# Minibinder variants against a cyanobacterial nucleotidyltransferase

The target is a nucleotidyltransferase from Cyanobacteriota, possibly a single domain of it.

Target sequence: MLRDIESLIDIERASARILRFSRDIEQTELVTNDEKLAAILYQITIIGEATKRLSMEFRQQHPEIPWRSLAGMRDIIVHEYDQVDLDIVWDVIKYEIPQLLRQIEPLLMDSNPNESH

Starting minibinder: QRRNFTPRQRELLRAAMVQFKRAVYRGEGRGEDAEESMERFVREARRRVGDRRLLRNILLEIWDRARGYLEPDDPNLDGLLRAIERL

The predicted pose of the binder on its target:
């Protein structure tokens, strides 16, 4: 359980970074801004590795969260010859990451019984 | 058991692989049954690849590659095989 909390914190931090890196960008900027794309992909890798550290029991308790896709997201996005599926990256930025944050925030709050500080 | 594809057939494989990965990702996000997601994917792939034998070979290649990055018990693996069998 404590290890699951640490992994959730890592997921939350990486997700928040993705939102910061992608604030106010257009989809076309993913094509032209190699540094921003690389930073976002690195955070996606962090999310995947942290998801793999979650216990199977914990993942089964929250079936509404797409744990399998999160765990394998880099492999879903990166194709042969290191080609990046920019449409999926865009979907991740605009829809999946905000939804993931809304789904995990309550889990972090529930794990901290003395959170008034 | 490598499959031989012409350059144009490799383009079809590449495009189908992208759509397969999208189907896996979005199907889980929508809470869909893997069989439903894979049936939809195969139906859409059939519209792009009319030759049934070529389509089957492309889909089997996708299945082979997916075993390398999906979790071993990912229901999309069996779902894809079942959809291929119904071609």
């Amino acid at each position: 359980m404590l290890r699951d909390i640490e992994s959730l914190i890592d997921i939350e931090r990486a997700s928040a970074r993705i939102l910061r890196f992608s604030r106010d960008i257009e989809q076309t900027e993913l094509v032209t801004n190699d540094e921003k794309l690389a930073a976002i992909l690195y955070q996606i890798t962090i999310i995947g590795e942290a998801t793999k550290r979650l216990s199977m029991e914990f993942r089964q308790q929250h079936p509404e969260i797409p744990w399998r896709s999160l765990a394998g997201m880099r492999d879903i996005i990166v194709h042969e010859y290191d080609q990046v599926d920019l449409d999926i990256v865009w979907d991740v930025i605009k829809y999946e990451i905000p939804q993931l944050l809304r789904q995990i925030e309550p889990l972090l709050m529930d794990s901290n019984p003395n959170e008034s500080h | 058991q490598r499959r031989n594809f012409t350059p144009r057939q490799r383009e079809l494989l590449r495009a189908a692989m992208v759509q397969f990965k999208r189907a896996v990702y979005r199907g889980e996000g929508r809470g869909e049954d893997a069989e439903e997601s894979m049936e939809r994917f195969v139906r859409e792939a059939r519209r792009r690849v009319g030759d049934r034998r070529l389509l089957r070979n492309i889909l089997l290649e996708i299945w082979d590659r997916a075993r390398g990055y999906l979790e071993p018990d990912d229901p999309n693996l069996d779902g894809l095989l079942r959809a291929i069998e119904r071609l």

All structures and binding outcomes here are computed predictions, with no affinity measurements behind them.

## Step 1: Y25A/E71Q

In the starting binder, Tyr25 on helix 1 rests against target Ile76, Val92 and Glu96, while loop residue Glu71 forms a salt bridge with target Arg59. Y25A/E71Q is predicted to weaken binding. The variant cannot be placed reliably on the target. Losing the ring, the charge or both could be responsible, and the start remains the working design.

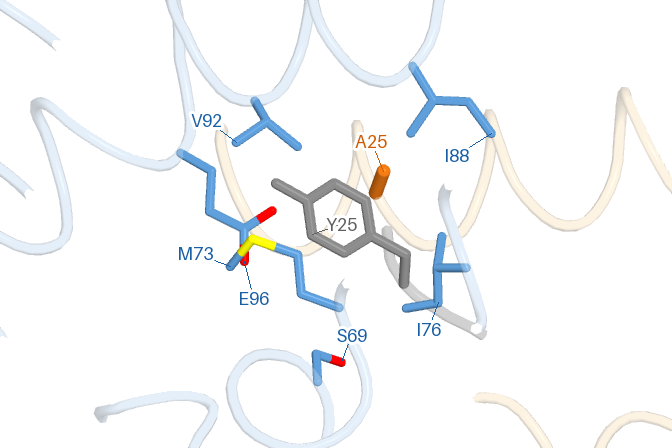
Y25A, with the old side chain in gray, the new one in orange, and target residues including Ile76, Val92 and Glu96 in blue. In every panel, a dashed line is a polar contact in that particular model; the text counts only contacts that most of the models share.

## Step 2: V18M/V24I

V18M/V24I enlarges two valines on binder helix 1: Val18, which lies against target His79, and Val24, which grazes target Ser69. Reduced affinity is expected, so both valines stay. No dependable bound structure emerges, and crowding by either larger side chain is only a guess.

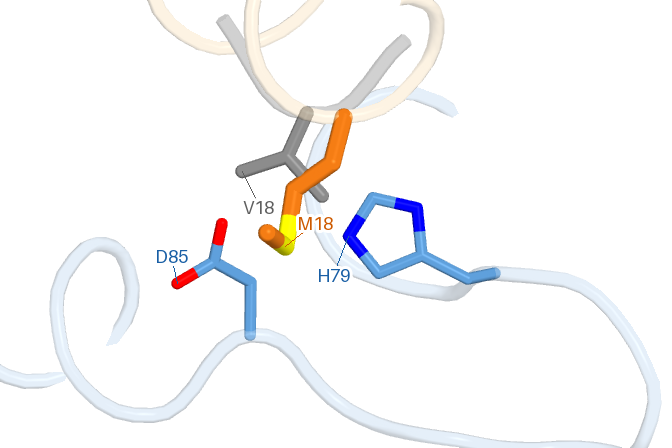
V18M beside target His79 and Asp85.

## Step 3: R14M/K21H

On binder helix 1, Arg14 only brushes target Gln83. Binder Lys21 hydrogen-bonds to the backbone of target Asp75 and Val78 and lies along Asp75, Ile76 and His79. Changing both with R14M/K21H is predicted to weaken binding, and the pair is dropped. The binding mode becomes uncertain. The lysine has more to lose, but this step cannot separate the mutations.

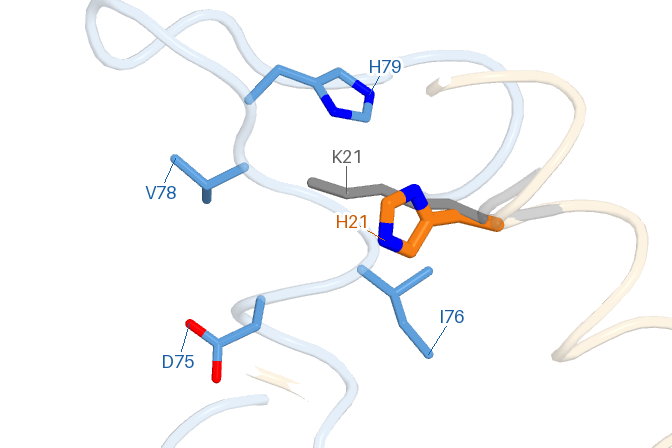
K21H laid onto the earlier design's pose, with target Asp75, Ile76, Val78 and His79.

## Step 4: K21H

K21H alone replaces the binder lysine that reaches the target backbone at Asp75 and Val78. The mutation is expected to reduce affinity, so Lys21 is retained. Again there is no trustworthy complex, and this change suffices for a loss without R14M. Histidine is shorter and mostly neutral, so it probably cannot stand in for an ammonium group among backbone carbonyls.

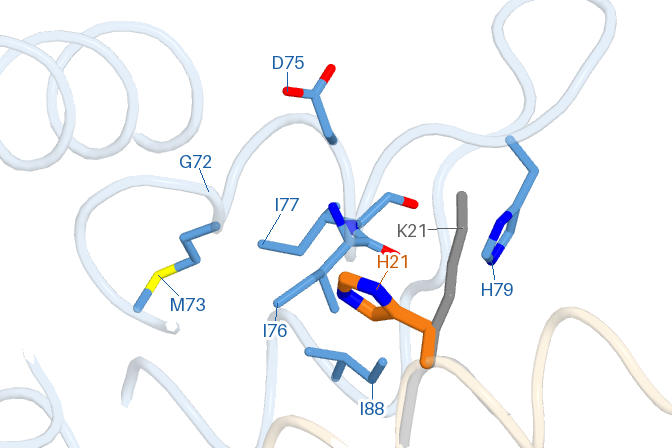
K21H overlaid on the earlier design's pose, among target residues including Gly72, Asp75, Ile76 and His79.

## Step 5: G29R

G29R puts a long, positive side chain on binder helix 1, where Gly29 makes no lasting contact with the target. It is predicted to strengthen binding greatly, and the variant becomes the working design.

Arg29 lies against target Glu96 and forms a salt bridge with it. Binder Val24 now meets target Ile76, while binder Tyr25 leaves Ile76 for target Asp91. Binder Glu28 loses its contact with target Pro66 and its hydrogen bond to the backbone of target Arg68. The gain probably comes from matching an acidic patch, and replacing glycine may also steady the helix.

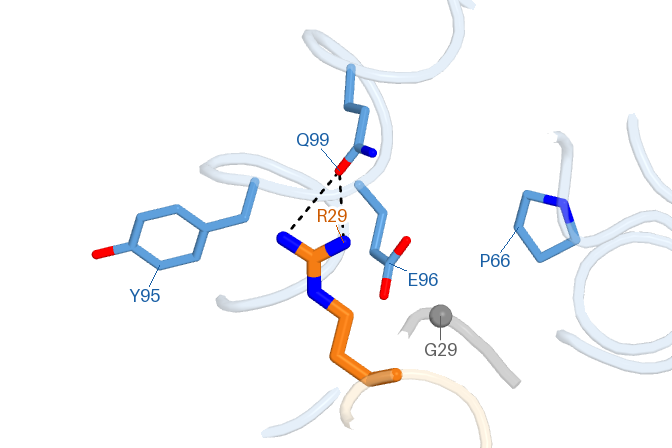
G29R with target Pro66, Tyr95, Glu96 and Gln99.

## Step 6: R26H/Y69F

Binder Arg26 on helix 1, paired with target Asp91 at the start, has no stable partner in the working design. Binder Tyr69 on helix 3 sits against target Asp75 and Ile76. R26H/Y69F is expected to enhance affinity, and both mutations are carried forward.

His26 also lacks a partner, and Phe69 keeps the Asp75 contact. Target Asp91 gains a hydrogen bond from binder Tyr25 and a salt bridge with binder Arg29, and binder Glu28 returns to target Pro66. Removing Arg26 may let Arg29 approach Asp91 more easily, though losing the hydroxyl at position 69 could also contribute.

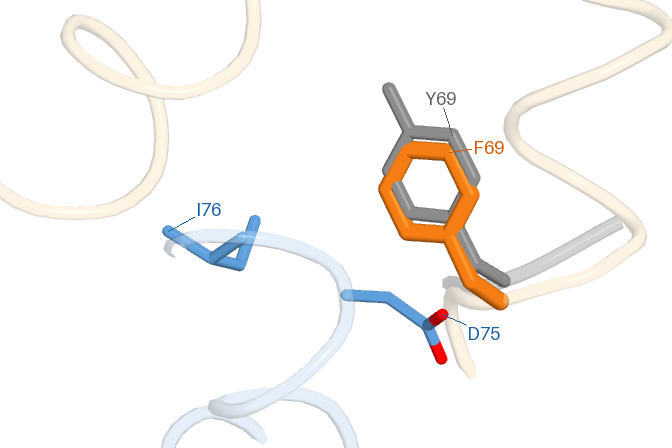
Y69F next to target Asp75 and Ile76.

## Step 7: D74N

D74N neutralizes a binder loop aspartate that rests against target Arg68. Predicted binding is essentially unchanged, and the working design keeps Asp74. Asn74 makes the same contact, while binder Glu28 slips off target Pro66. The negative charge at position 74 appears to add little.

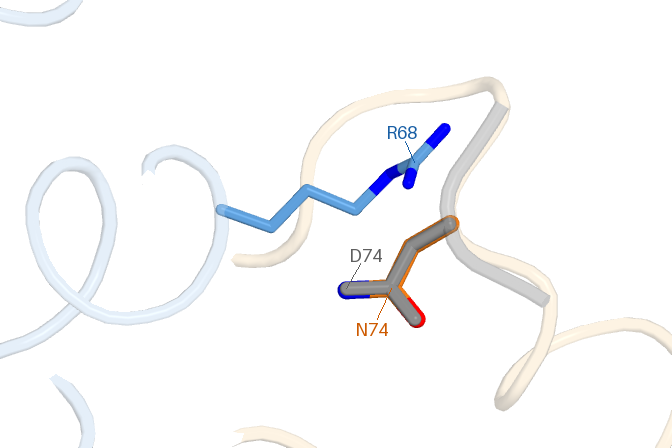
D74N beside target Arg68.

## Step 8: V24R/E28F

V24R/E28F alters binder helix 1 where Val24 contacts target Ile76 and Glu28 contacts target Pro66 and Ser69. Affinity is expected to fall sharply, and neither mutation is kept.

Phe28 retains the glutamate's partners, but Arg24 only skims target Arg68, Ser69 and Ile76, and binder Arg29 loses its close packing against target Glu96. Trading a compact nonpolar contact for a positive charge near Arg68 is a plausible cost, although the bulky phenylalanine may share the blame.

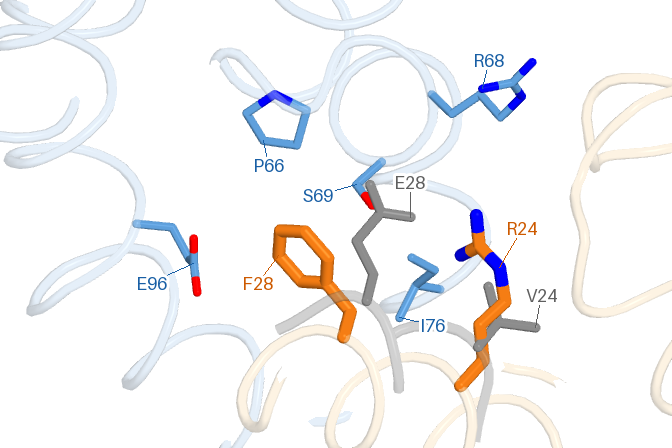
V24R/E28F with target Pro66, Arg68, Ser69, Ile76 and Glu96.

## Step 9: V18H/K21Y

Binder Val18 and Lys21 both touch target His79, and the lysine also meets target Ile76 and the backbone of Asp75 and Val78. Putting rings at both positions with V18H/K21Y is predicted to weaken binding severely, and the pair is discarded. No credible bound arrangement results. Tyrosine may be a poor fit for the lysine's polar site, but its effect is not separable from that of His18.

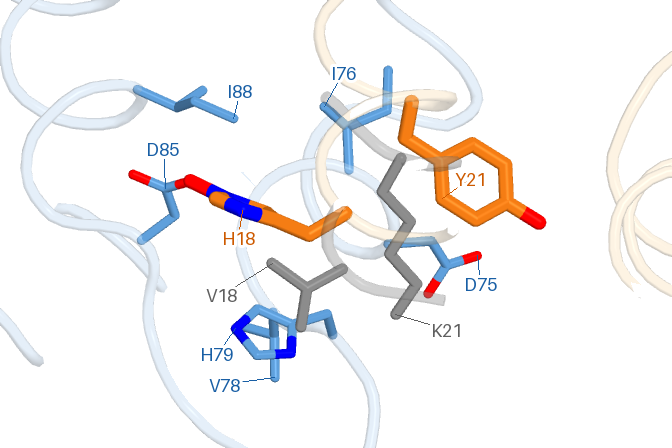
V18H/K21Y among target residues including Asp75, Val78, His79 and Asp85.

## Step 10: Y25R/D74Y

Binder Tyr25 now lies against target Ile88 and Val92 and hydrogen-bonds to Asp91, while binder Asp74 leans on target Arg68. Y25R/D74Y is expected to reduce affinity greatly, leaving the working design as it is. The new contacts cannot be assigned reliably. Arginine may cover the nonpolar patch less well than a ring, and added bulk in the loop could matter too.

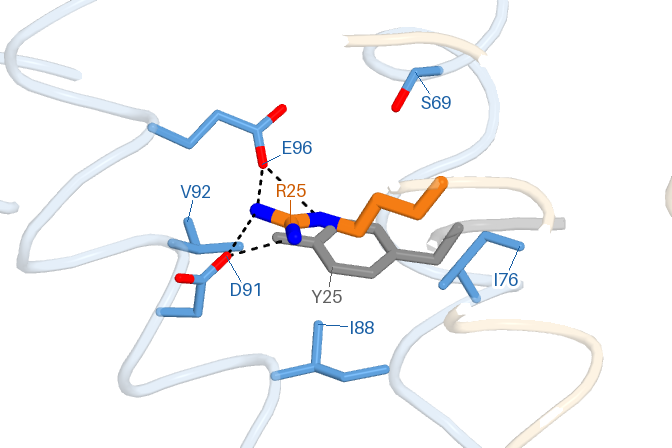
Y25R with target residues including Ile76, Ile88, Asp91 and Val92.

## Step 11: K21Y/P75Y

K21Y/P75Y replaces binder Lys21, bonded to the target backbone, and binder Pro75, which sits on helix 4 against target Arg68. Much weaker binding is predicted, and the variant is set aside. Its position on the target is unresolved. The K21Y shared with step 9 makes loss of the lysine the likelier cause, though neither step isolates it.

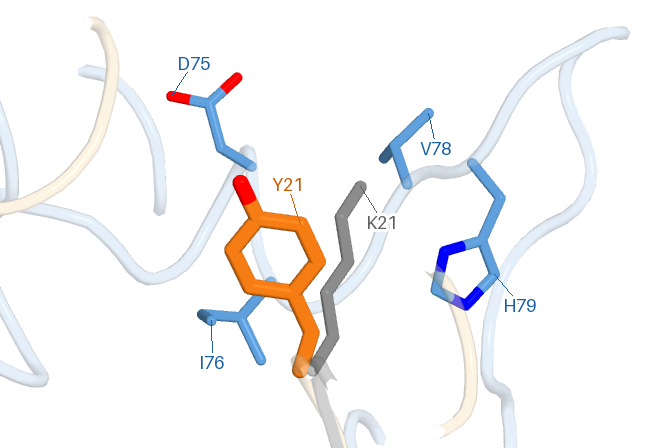
K21Y placed on the earlier design's pose, beside target Asp75, Ile76, Val78 and His79.

## Step 12: H26W/E28Q

On binder helix 1, His26 has no persistent target contact, and Glu28 lies against target Pro66 and Ser69. H26W/E28Q is expected to enhance affinity substantially and gives the new working design.

Trp26 settles against target Ile88 and Asp91, whereas Gln28 makes only glancing contact with target Pro66, Ser69 and Glu96. The broad indole probably buries more surface, and removing a negative charge near Glu96 may ease repulsion. Since the mutations arrive together, neither can take sole credit.

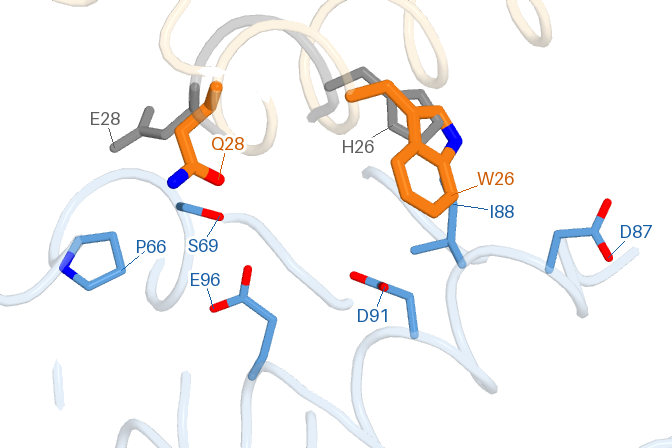
H26W/E28Q with target Pro66, Ser69, Asp87, Ile88, Asp91 and Glu96.

## Step 13: V18R/K21R

V18R/K21R substitutes arginine for binder Val18, which contacts target His79, and for binder Lys21, which bonds to the backbone of target Asp75 and Val78. The pair is predicted to weaken binding and is not adopted.

Arg21 keeps the Asp75 backbone bond and the packing against target Ile76 and His79, but exchanges the Val78 bond for one to His79. Arg18 merely brushes target His79 and Gln83. Preserving the charge at position 21 may preserve the binding mode, with the cost coming from altered geometry, lost valine packing or both.

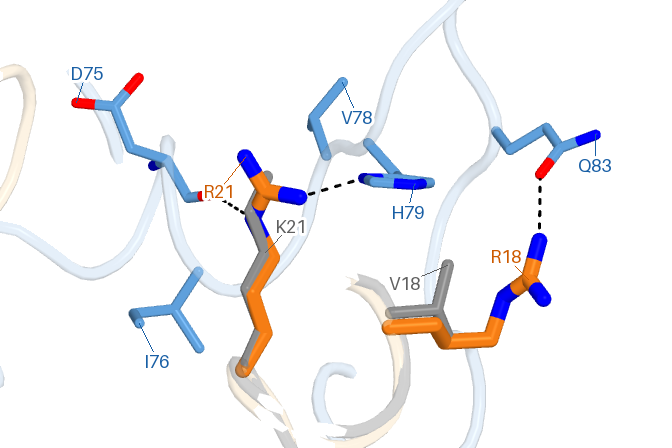
V18R/K21R near target Asp75, Ile76, Val78, His79 and Gln83.

## Step 14: R22K

Binder Arg22 on helix 1 lies against target Asp85 and forms a salt bridge with it. R22K is expected to leave affinity about the same, so the arginine stays. Lys22 keeps the salt bridge without the close packing, suggesting that either positive side chain serves here.

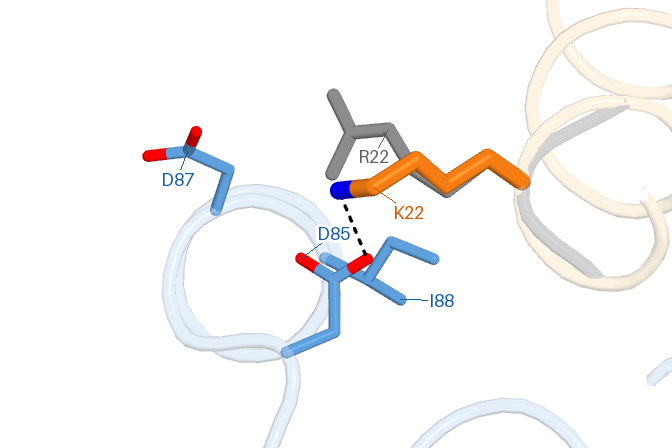
R22K with target Asp85, Asp87 and Ile88.

## Step 15: K21L

K21L puts a nonpolar side chain where binder Lys21 runs along target Ile76 and His79 and bonds to the nearby target backbone. The prediction is a severe weakening of binding, and the mutation is rejected. No well-defined complex is obtained. Leucine's side chain cannot donate hydrogen bonds, which suggests that this site needs the lysine's charged tip as well as its hydrocarbon stem.

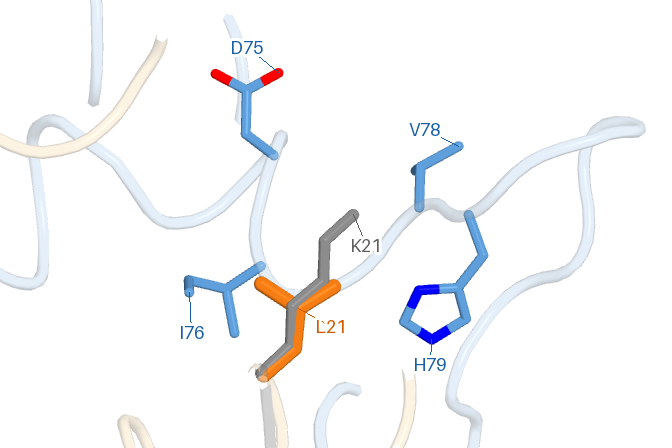
K21L superimposed on the earlier design's pose, with target Asp75, Ile76, Val78 and His79.

## Step 16: Y25K

Binder Tyr25 covers target Ile88, Asp91 and Val92 and hydrogen-bonds to Asp91. With Y25K, affinity is expected to drop steeply, so the tyrosine remains. The variant finds no convincing placement. Despite the acidic residues nearby, a flexible positive side chain apparently cannot replace the ring and its hydroxyl.

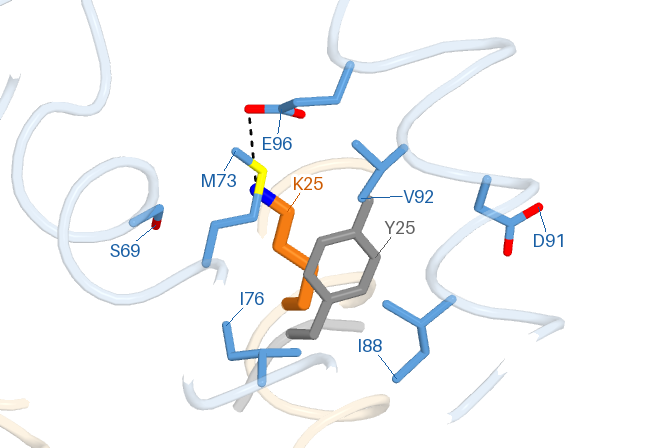
Y25K among target residues including Ile88, Asp91, Val92 and Glu96.

## Step 17: R29H/F69N

Binder Arg29 forms salt bridges with target Asp91 and Glu96 and rests on Tyr95, while binder Phe69 contacts target Asp75 and Ile76. R29H/F69N is predicted to weaken binding markedly and is not carried forward.

His29 offers only a hydrogen bond to Glu96, and Asn69 touches Asp75 but not Ile76. Lost charge pairing and lost nonpolar contact could each contribute.

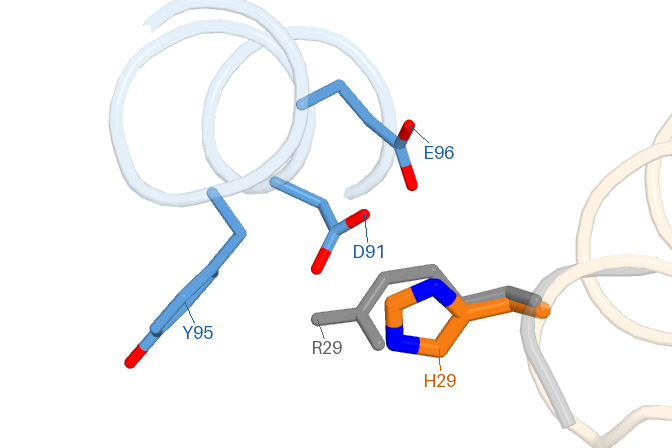
R29H beside target Asp91, Tyr95 and Glu96.

## Step 18: Y25V/E71R

Y25V/E71R removes the binder ring lying over target Ile88, Asp91 and Val92. It also reverses the charge of binder Glu71, which pairs with target Arg59 and touches Arg68. A large reduction in affinity is expected, and the working design stands.

The binder shifts on the target. Val25 contacts target Ile76 and makes a backbone hydrogen bond to target Ser69, while Arg71 finds no lasting partner. Binder Lys21 trades its backbone bond at target Asp75 for one at Ile76 and reaches Ile88, and binder Arg22 pairs with target Asp91. Binder Arg14 and Val18 come away from target Tyr81 and His79, respectively. The new contacts seem unable to offset the missing ring, possible repulsion from Arg59 or both.

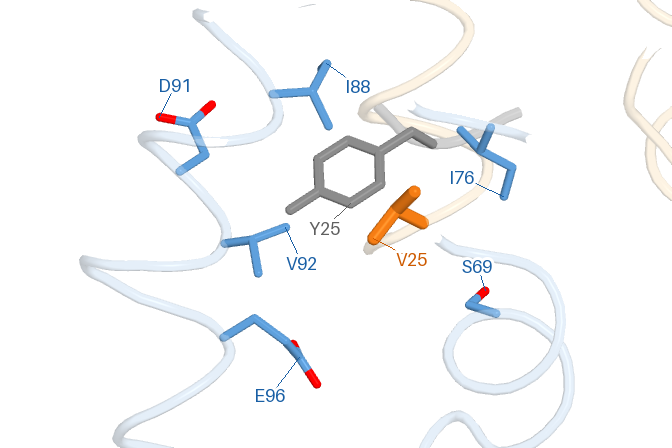
Y25V with target residues including Ser69, Ile76, Ile88 and Asp91.

## Step 19: R29I/P75I

R29I/P75I places isoleucines where binder Arg29 engages target Asp91, Tyr95 and Glu96 and binder Pro75 meets target Arg68. Binding is predicted to weaken greatly, and both mutations are dropped.

Ile29 touches Glu96 without a salt bridge, Ile75 makes no consistent contact, and binder Tyr25 picks up target Ile76. As in step 17, losing the positive charge at position 29 is a likely cost, but the second mutation clouds the attribution.

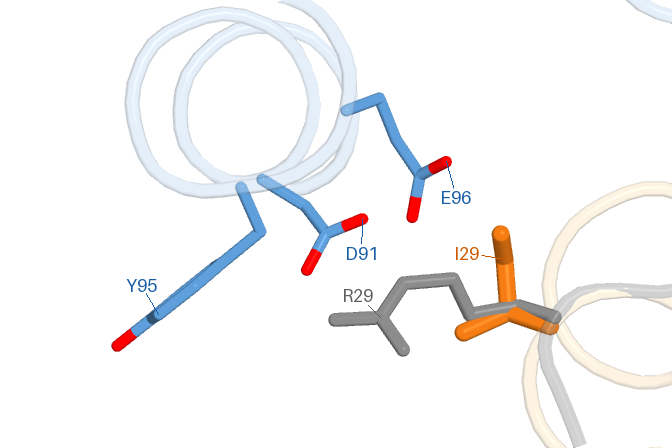
R29I next to target Asp91, Tyr95 and Glu96.

## The best design

The working design from step 12 ranks highest. It differs from the start by R26W/E28Q/G29R/Y69F and is predicted to bind far more strongly.

Final sequence: QRRNFTPRQRELLRAAMVQFKRAVYWGQRRGEDAEESMERFVREARRRVGDRRLLRNILLEIWDRARGFLEPDDPNLDGLLRAIERL

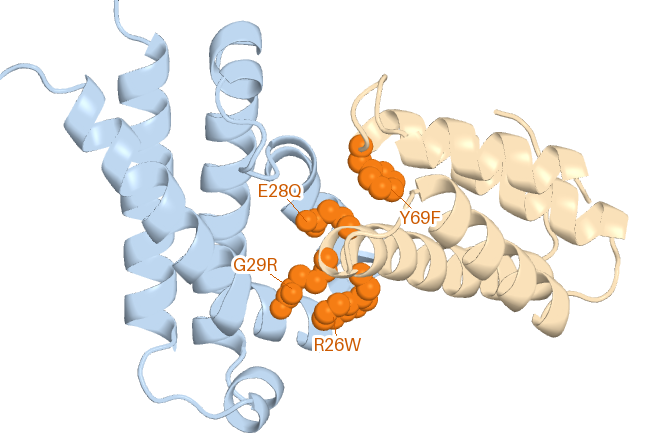
The whole final complex, with the target in pale blue, the binder in pale orange and the side chains that differ from the start as orange spheres.

## What this target wants from a binder

The predictions favor an interface carried by binder helix 1, with the clearest evidence at positions 21, 25 and 29. They favor lysine at 21 to reach the backbone of target Asp75 and Val78, tyrosine at 25 to cover target Ile88 and Val92 and bond to Asp91, and arginine at 29 to span target Asp91 and Glu96. At binder position 22, arginine and lysine pair about equally well with target Asp85.

Paired mutations give less certain support to binder valines at 18 and 24, tryptophan at 26 together with glutamine at 28, and phenylalanine at 69. Around this core, binder Arg65 pairs with target Glu80 and binder Glu71 with target Arg59, while binder Asp73, Asp74 and Pro75 gather around target Arg68. The charge of Asp74 appears dispensable.

The predictions disfavor histidine or leucine at binder position 21 and lysine at 25, each costly on its own. Combinations that enlarge the valines, remove Arg29 or take the negative charge from Glu71 also fare worse. The predicted gains all come in steps that keep Lys21 and Tyr25 and change a nearby position that has no stable hold on the target.